Editing a nanobody against a DUF3293 protein

The target is a DUF3293 domain-containing protein from Motilimonas pumila: MLSKLQQNLWQLYQSTVFEWQSSSPDFDDFAIITAHNPRGNVCCAEENMLLHQQFLQELLLGDLRFAPIVGCAPDNSHRELSLAVACDLPYALELARRWQQNAIYWVAQNQLYLYSVLISMPRA

The starting binder is a 116-residue nanobody: EVQLVESGGGLVQAGGSLGLSCSASGLTFSTAVNGWYRQAPGKQREFVARILTSGSTYYADTVKGRFTISRDNAKNTVYLQMNSLKPEDTAVYYCSSNVNRFLEYWGQGTLVTVSS

Structure prediction before any mutation:
């Protein structure tokens, strides 16, 4: 079962609203993945930007299509730089594990889904 | 096709009030998260106010107590009432609509100028 901290993070993930940082891409299905705050451990801005740049470099080397997007708390008090990545879901989950992310978002058929990666989510 | 159209911008003296509105075609505001952003010359676009599908509202600290966002679902229109305006509120104001938390639409912007 999720710890209190993990339950609070899951709630935050479910309320996130996304802002595109460029023209929204013409992707059919895609994942939204951040490299910030691995395992949910808050890092400083400089460390998070370095992680983001390294993540971006991996996508470039893999010849993946991606676009910048920001996840925002509803009150805009928290903003987290992310990438929308055009790939299949199994690849997105593996990418998220490598980058130590608790969860990712998956977009298919104009619907946004939240998938757990390092944390166990309740089934129902 | 989705279009958002802002109106109500103009010139107003400091201490004055101005009401902005945003109408939509091609989407329904009642099922979206709607917001107002602004961009002053030479600055990045900044968050001003947001109204959730639930009707809950949020504001940037710089406008709390002075600005009010509201939505009229029957008219498919979102409003920003701006009171106690200051010269630093001068900006192009954009309305936004966010459907399903990731489908984002923007209006063309309306200029608000607050003279001292």
């Amino acid at each position: 079962m999720l710890s209190k901290l993990q339950q609070n993070l899951w709630q935050l993930y479910q309320s996130t609203v996304f802002e595109w940082q460029s023209s929204s891409p013409d992707f059919d299905d895609f994942a939204i993945i951040t490299a910030h705050n691995p395992r949910g451990n808050v890092c400083c801005a400089e460390e998070n930007m370095l992680l983001h740049q390294q993540f971006l470099q991996e996508l470039l080397l893999g010849d993946l299509r991606f676009a910048p997007i920001v996840g925002c708390a509803p009150d805009n008090s928290h903003r987290e730089l992310s990438l929308a990545v055009a790939c299949d879901l199994p690849y997105a989950l593996e990418l998220a594990r490598r980058w130590q992310q608790n969860a990712i978002y998956w977009v298919a058929q104009n619907q946004l889904y939240l998938y757990s990666v390092l944390i166990s989510m309740p089934r129902a | 096709e989705v279009q958002l159209v802002e109106s109500g911008g103009g010139l107003v003296q400091a201490g004055g009030s101005l009401g902005l509105s945003c109408s939509a075609s091609g989407l329904t505001f009642s099922t979206a998260v709607n917001g107002w952003y602004r961009q002053a010359p030479g600055k990045q676009r900044e968050f001003v106010a947001r109204i959730l599908t639930s009707g809950s509202t949020y504001y940037a600290d710089t406008v709390k107590g002075r600005f009010t966002i509201s939505r009229d679902n029957a008219k498919n229109t979102v409003y920003l009432q701006m009171n106690s305006l200051k010269p630093e509120d001068t900006a192009v104001y954009y309305c936004s609509s966010n459907v399903n938390r990731f489908l984002e639409y923007w209006g063309q912007g309306t200029l608000v100028t607050v003279s001292s």

Residues are numbered sequentially along each chain, without an antibody numbering scheme. All structures and binding changes here are computed predictions, not observations.

The site centres on a target strand running from V17 to W20. On one side lies the target's A73 to N76 loop, met by the binder's CDR2 and framework F47. On the other lie the helical turn around Q14 and a patch formed by F18, F30, V107 and N110 to L112, both met by CDR3. Each trial edits the best design so far, called the reference, which is initially the starting binder.

1. Binding after Y58I+N98V is predicted to be weaker. In the reference, Y58 in CDR2 lies against target P74 and D75, while N98 in CDR3 touches target V17 and hydrogen-bonds to the F18 backbone. The variant cannot be placed reliably on the target. Losing either the broad ring or the hydrogen-bonding amide could be responsible.

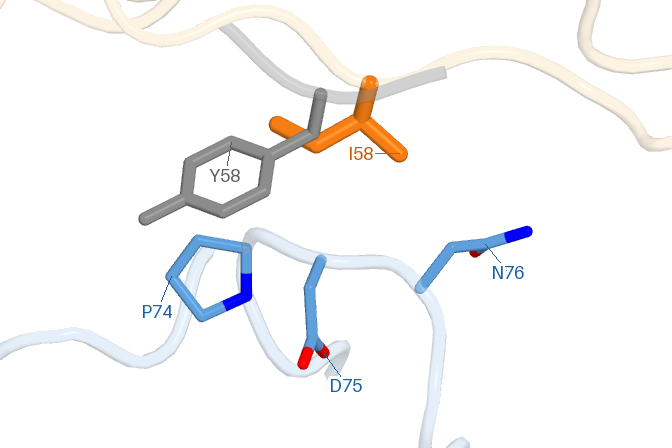
Y58I near target P74, D75 and N76, with the old side chain gray, the new one orange and target residues blue. Only one of the repeated predictions is pictured each time, with dashes for its possible hydrogen bonds; the text goes by what most predictions agree on, which may be fewer bonds.

2. For R101Y, the prediction is a loss of affinity. This CDR3 arginine hydrogen-bonds to the target backbone at Y13, Q14 and T16, rests against Q14 and L112, and pairs its own backbone with F18. The variant's binding geometry is uncertain, but a rigid tyrosine probably cannot reach several carbonyls as arginine does.

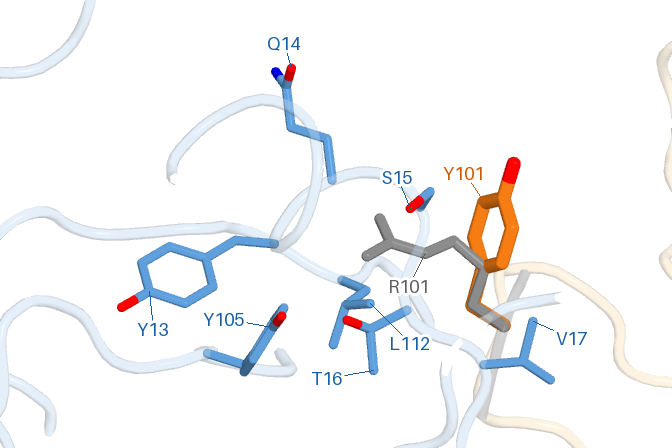
R101Y beside target Y13 to V17 and L112.

3. The binder bearing R101V is predicted to underperform the reference by a wide margin. No dependable pose emerges. Valine is short and has no side-chain donors, so it presumably gives up both arginine's polar bonds and its reach along the target.

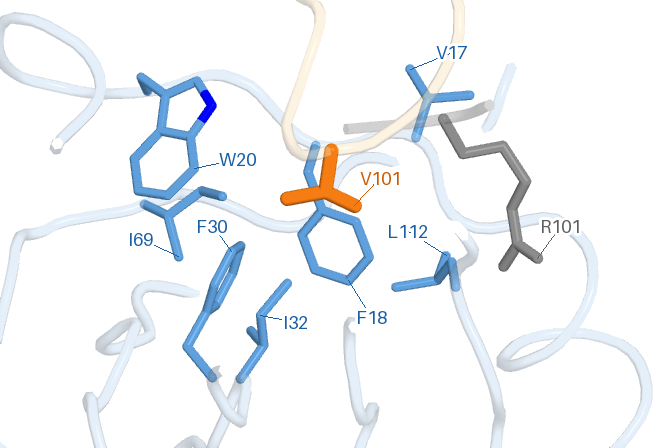
R101V laid onto the earlier design's pose, near target V17, F18, W20 and L112.

4. Once R101L+F102I is made, the modelled interaction is undermined. F102 normally sits among target F18, F30, V107 and N110 to L112, with a backbone hydrogen bond to W20. The new contacts are unresolved. Both replacements are hydrophobic, but leucine lacks arginine's donors and isoleucine lacks the aromatic face, so either may contribute.

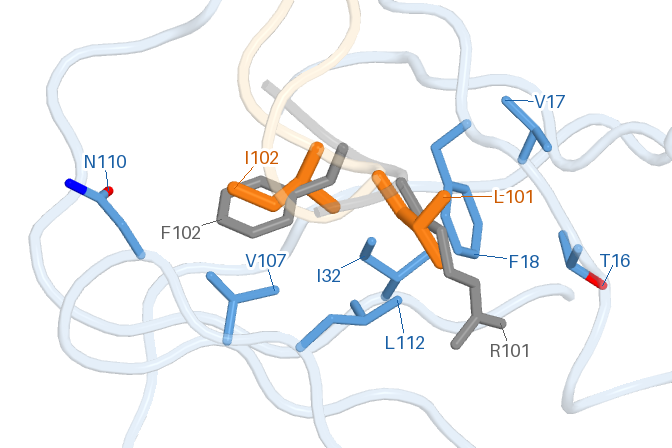
R101L+F102I near target T16, V17, F18, V107, N110 and L112.

5. Under R50I, predicted affinity moves sharply downward. R50 in CDR2 forms a salt bridge with target E19 and hydrogen-bonds to the backbone of A73 and P74, linking the strand and the loop. Isoleucine can do neither job, which likely explains the drop and the lack of a trustworthy pose.

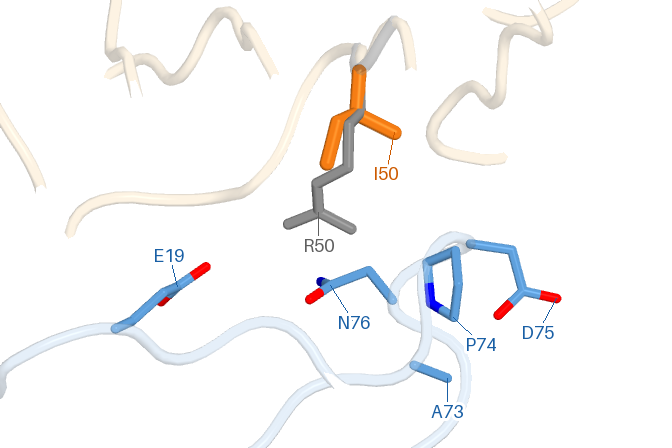
R50I laid onto the earlier design's pose, near target E19 and A73 to N76.

6. Against the target, S30G+L103R is predicted to perform about on par with the reference. Position 30 in CDR1 makes no lasting contact as either residue. At 103 in CDR3, leucine's packing against target N110 becomes a hydrogen bond from arginine, apparently an even trade. Neither edit is kept.

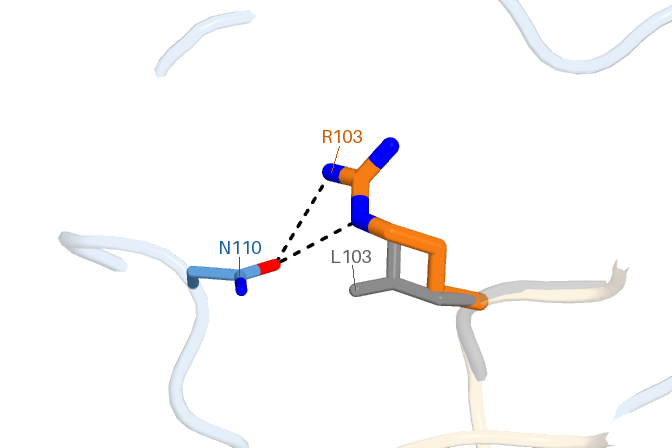
L103R beside target N110.

7. Binding after L52M+E104D is predicted to be stronger. Methionine in CDR2 touches target P74, as leucine does. The shorter aspartate in CDR3 keeps the hydrogen bond to the target's W20 backbone but loses contact with E19, perhaps easing repulsion between the acids. Elsewhere, binder V33 gains contact with target V17, while F102 leaves target F18 and L103 leaves target N110. This trial cannot divide the credit, and both edits enter the reference.

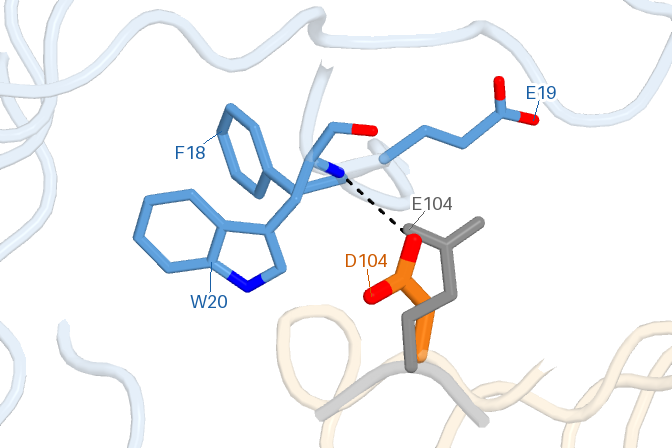
E104D beside target F18, E19 and W20.

8. For R50K+D104N, the prediction is a large loss of affinity. The variant has no well-defined pose. Lysine keeps the charge, but its single amino group may not span target E19, A73 and P74 as arginine's forked tip does. Asparagine removes the charge from the group that bonds to the target's W20 backbone, so the loss cannot be assigned to lysine alone.

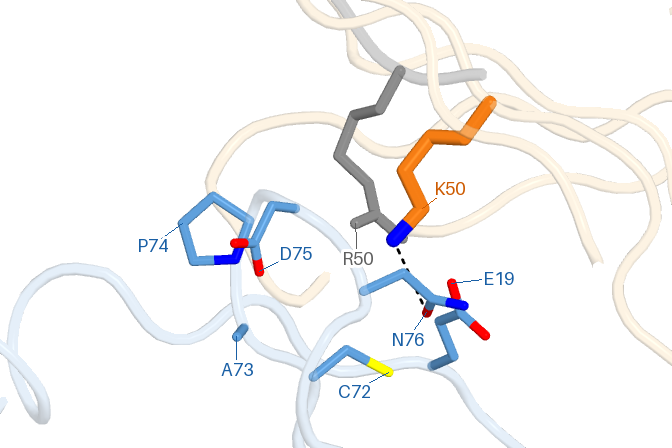
R50K near target E19 and C72 to N76.

9. The binder bearing V33I+R50F is predicted to fall far short of the reference. V33 in CDR1 touches target V17, and isoleucine adds bulk there. Phenylalanine offers target E19 no charge and the loop backbone no donors. The placement is unreliable, but the result resembles R50I, making position 50 the likelier cause.

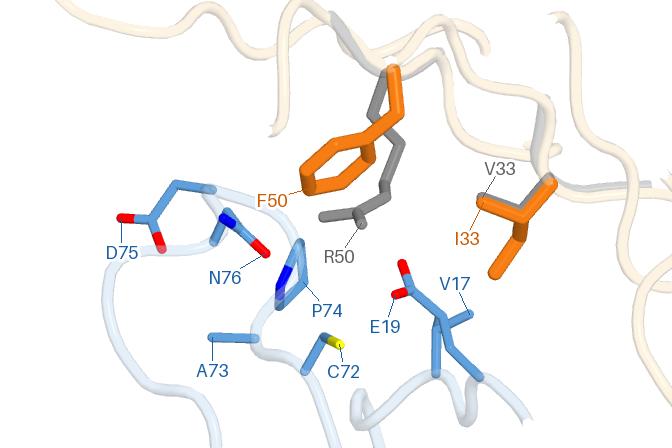
V33I+R50F laid onto the earlier design's pose, near target V17, E19 and C72 to N76.

10. Once F102W is made, the modelled interaction is strengthened. Tryptophan retains the backbone bond to target W20 and the contacts with F30, V107, N110 and L112. It gives up Q111, but now also rests against W20 and hydrogen-bonds to the N110 backbone. A larger ring with its own NH donor seems well suited to this hydrophobic patch with a polar edge. F102W is carried forward.

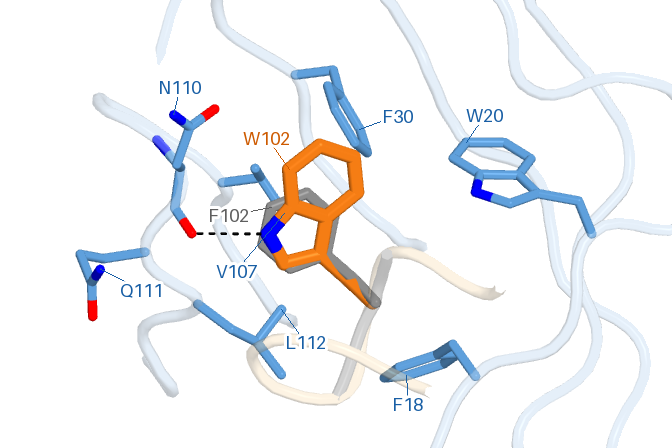
F102W among target F18, W20, F30, V107 and N110 to L112.

11. Under A32N+S54D, predicted affinity moves upward. Neither position, in CDR1 and CDR2 respectively, touches the target consistently before or after, so the contacts do not explain the gain. Both edits join the reference.

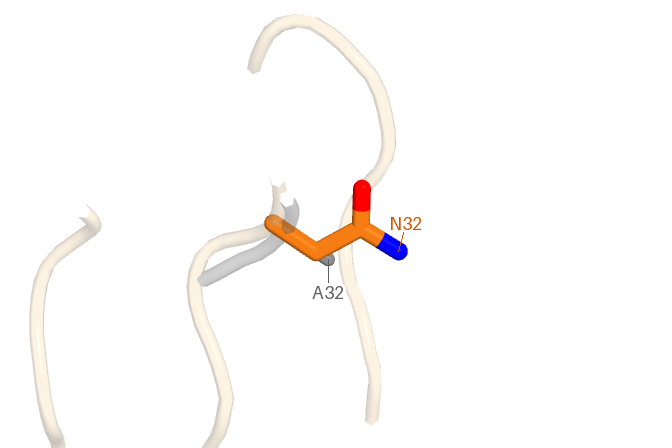
A32N, with no target residue close enough to be drawn.

12. Against the target, N98H+D104P is predicted to perform far worse than the reference. Histidine preserves asparagine's contacts with target V17 and F18. Aspartate, which again touches target E19 in this reference, gives way to a proline that rests against W20 without bonding to its backbone. Binder R50 and M52 gain contact with target V17 as R101 loses it, and W102 reaches target F18. The missing hydrogen bond and proline's constraint on CDR3 are plausible causes, though histidine may contribute.

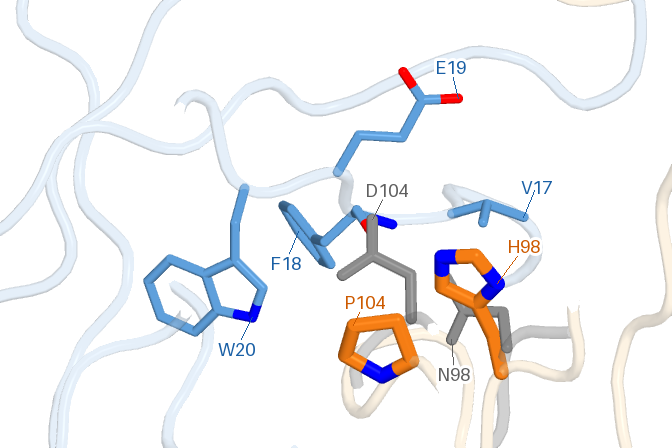
N98H+D104P along target V17 to W20.

13. Binding after R50H+W102F is predicted to be weaker. Histidine keeps a hydrogen bond to the target's P74 backbone but loses the E19 salt bridge and the bond to A73. Phenylalanine regains target Q111 while losing the packing against W20 and the N110 hydrogen bond. Both positions shed polar interactions, and their costs cannot be separated here.

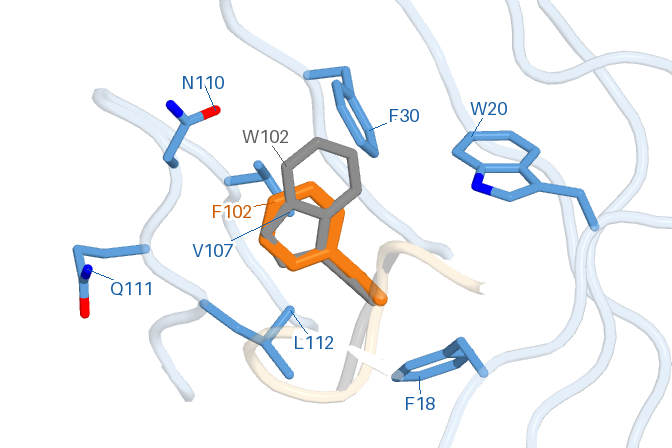
W102F among target F18, W20, F30, V107 and N110 to L112.

14. For R101G+W102F, the prediction is a steep loss of affinity. Glycine keeps the main-chain pairing with target F18, which needs no side chain. Arginine's bonds to target Q14 and T16 disappear, along with its contacts with V17 and L112, and position 102 changes as in trial 13. Backbone pairing alone seems insufficient at 101.

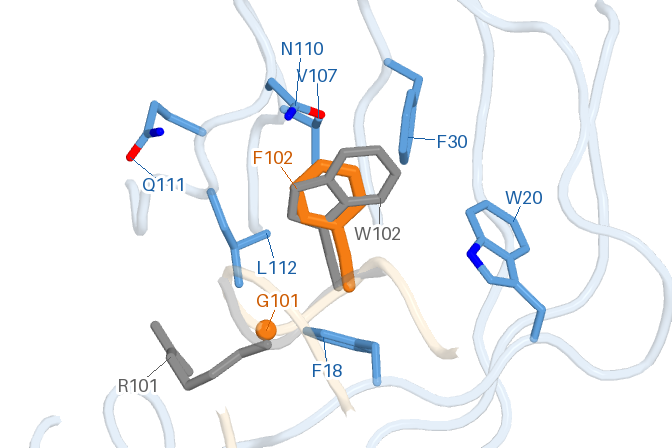
R101G+W102F, with target F18, W20, F30, V107 and N110 to L112.

15. The binder bearing M52L is predicted to underperform the reference. Both residues touch target P74, so the contacts do not show why, though flexible, unbranched methionine may fit the proline ring better. This lone reversal suggests that L52M contributes to the gain in trial 7.

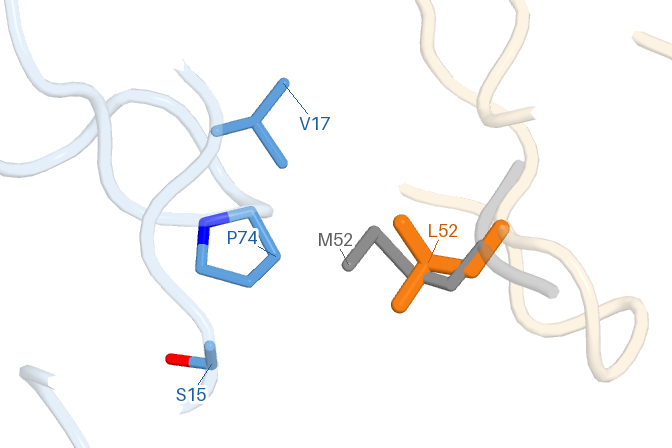
M52L near target S15, V17 and P74.

16. Once N34D is made, the modelled interaction is essentially preserved. Neither residue at this CDR1 position holds a contact with the target, consistent with the added charge mattering little. The reference keeps N34.

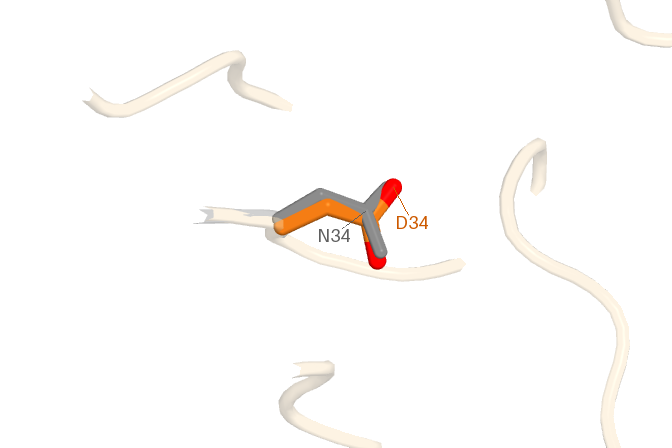
N34D, with no target residue close enough to be drawn.

17. Under W102F alone, predicted affinity moves downward. Regaining target Q111 apparently does not repay the lost W20 packing and N110 hydrogen bond, in agreement with trial 10. This edit could account for much of the decline in trial 13, leaving the cost of R50H uncertain. The steeper fall in trial 14 points to an additional cost from R101G.

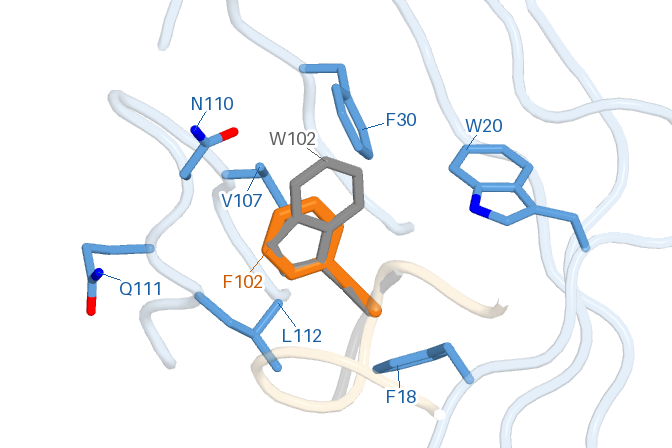
W102F, with target F18, W20, F30, V107 and N110 to L112 around it.

The best design is the reference from trial 11, carrying A32N+L52M+S54D+F102W+E104D. Its modelled interface is confident, and it is predicted to bind far better than the starting binder.

Its sequence is: EVQLVESGGGLVQAGGSLGLSCSASGLTFSTNVNGWYRQAPGKQREFVARIMTDGSTYYADTVKGRFTISRDNAKNTVYLQMNSLKPEDTAVYYCSSNVNRWLDYWGQGTLVTVSS

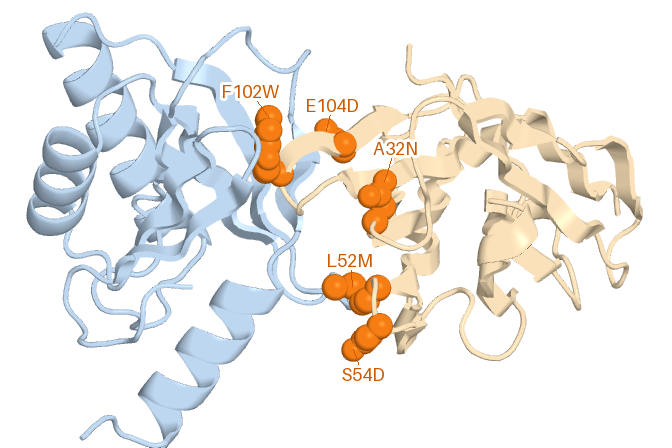
The whole final complex, with the target pale blue, the binder pale orange and the side chains that differ from the start as orange spheres.

The predictions favor a binder that pairs hydrogen bonds to the target's exposed backbone with well-fitted hydrophobic contact. Three binder positions appear to carry the interface. Arginine at 50 links target E19 to the A73 and P74 backbone, and arginine at 101 reaches the backbone of Q14 and T16. Tryptophan at 102 covers the target's W20, F30, V107 and L112 patch while bonding to N110.

Around these, the predictions favor methionine over leucine at 52, against target P74. They also support keeping Y58, N98 and D104, although these are tested only in paired edits, as are N32 and D54, whose joint benefit is unexplained. Binder positions 30, 34 and 103 seem tolerant of the changes tried. The edits to avoid are those that strip the arginines of their reach and donors, shrink the ring at 102 or, less certainly, put proline at 104 and lose its bond to the target's W20 backbone.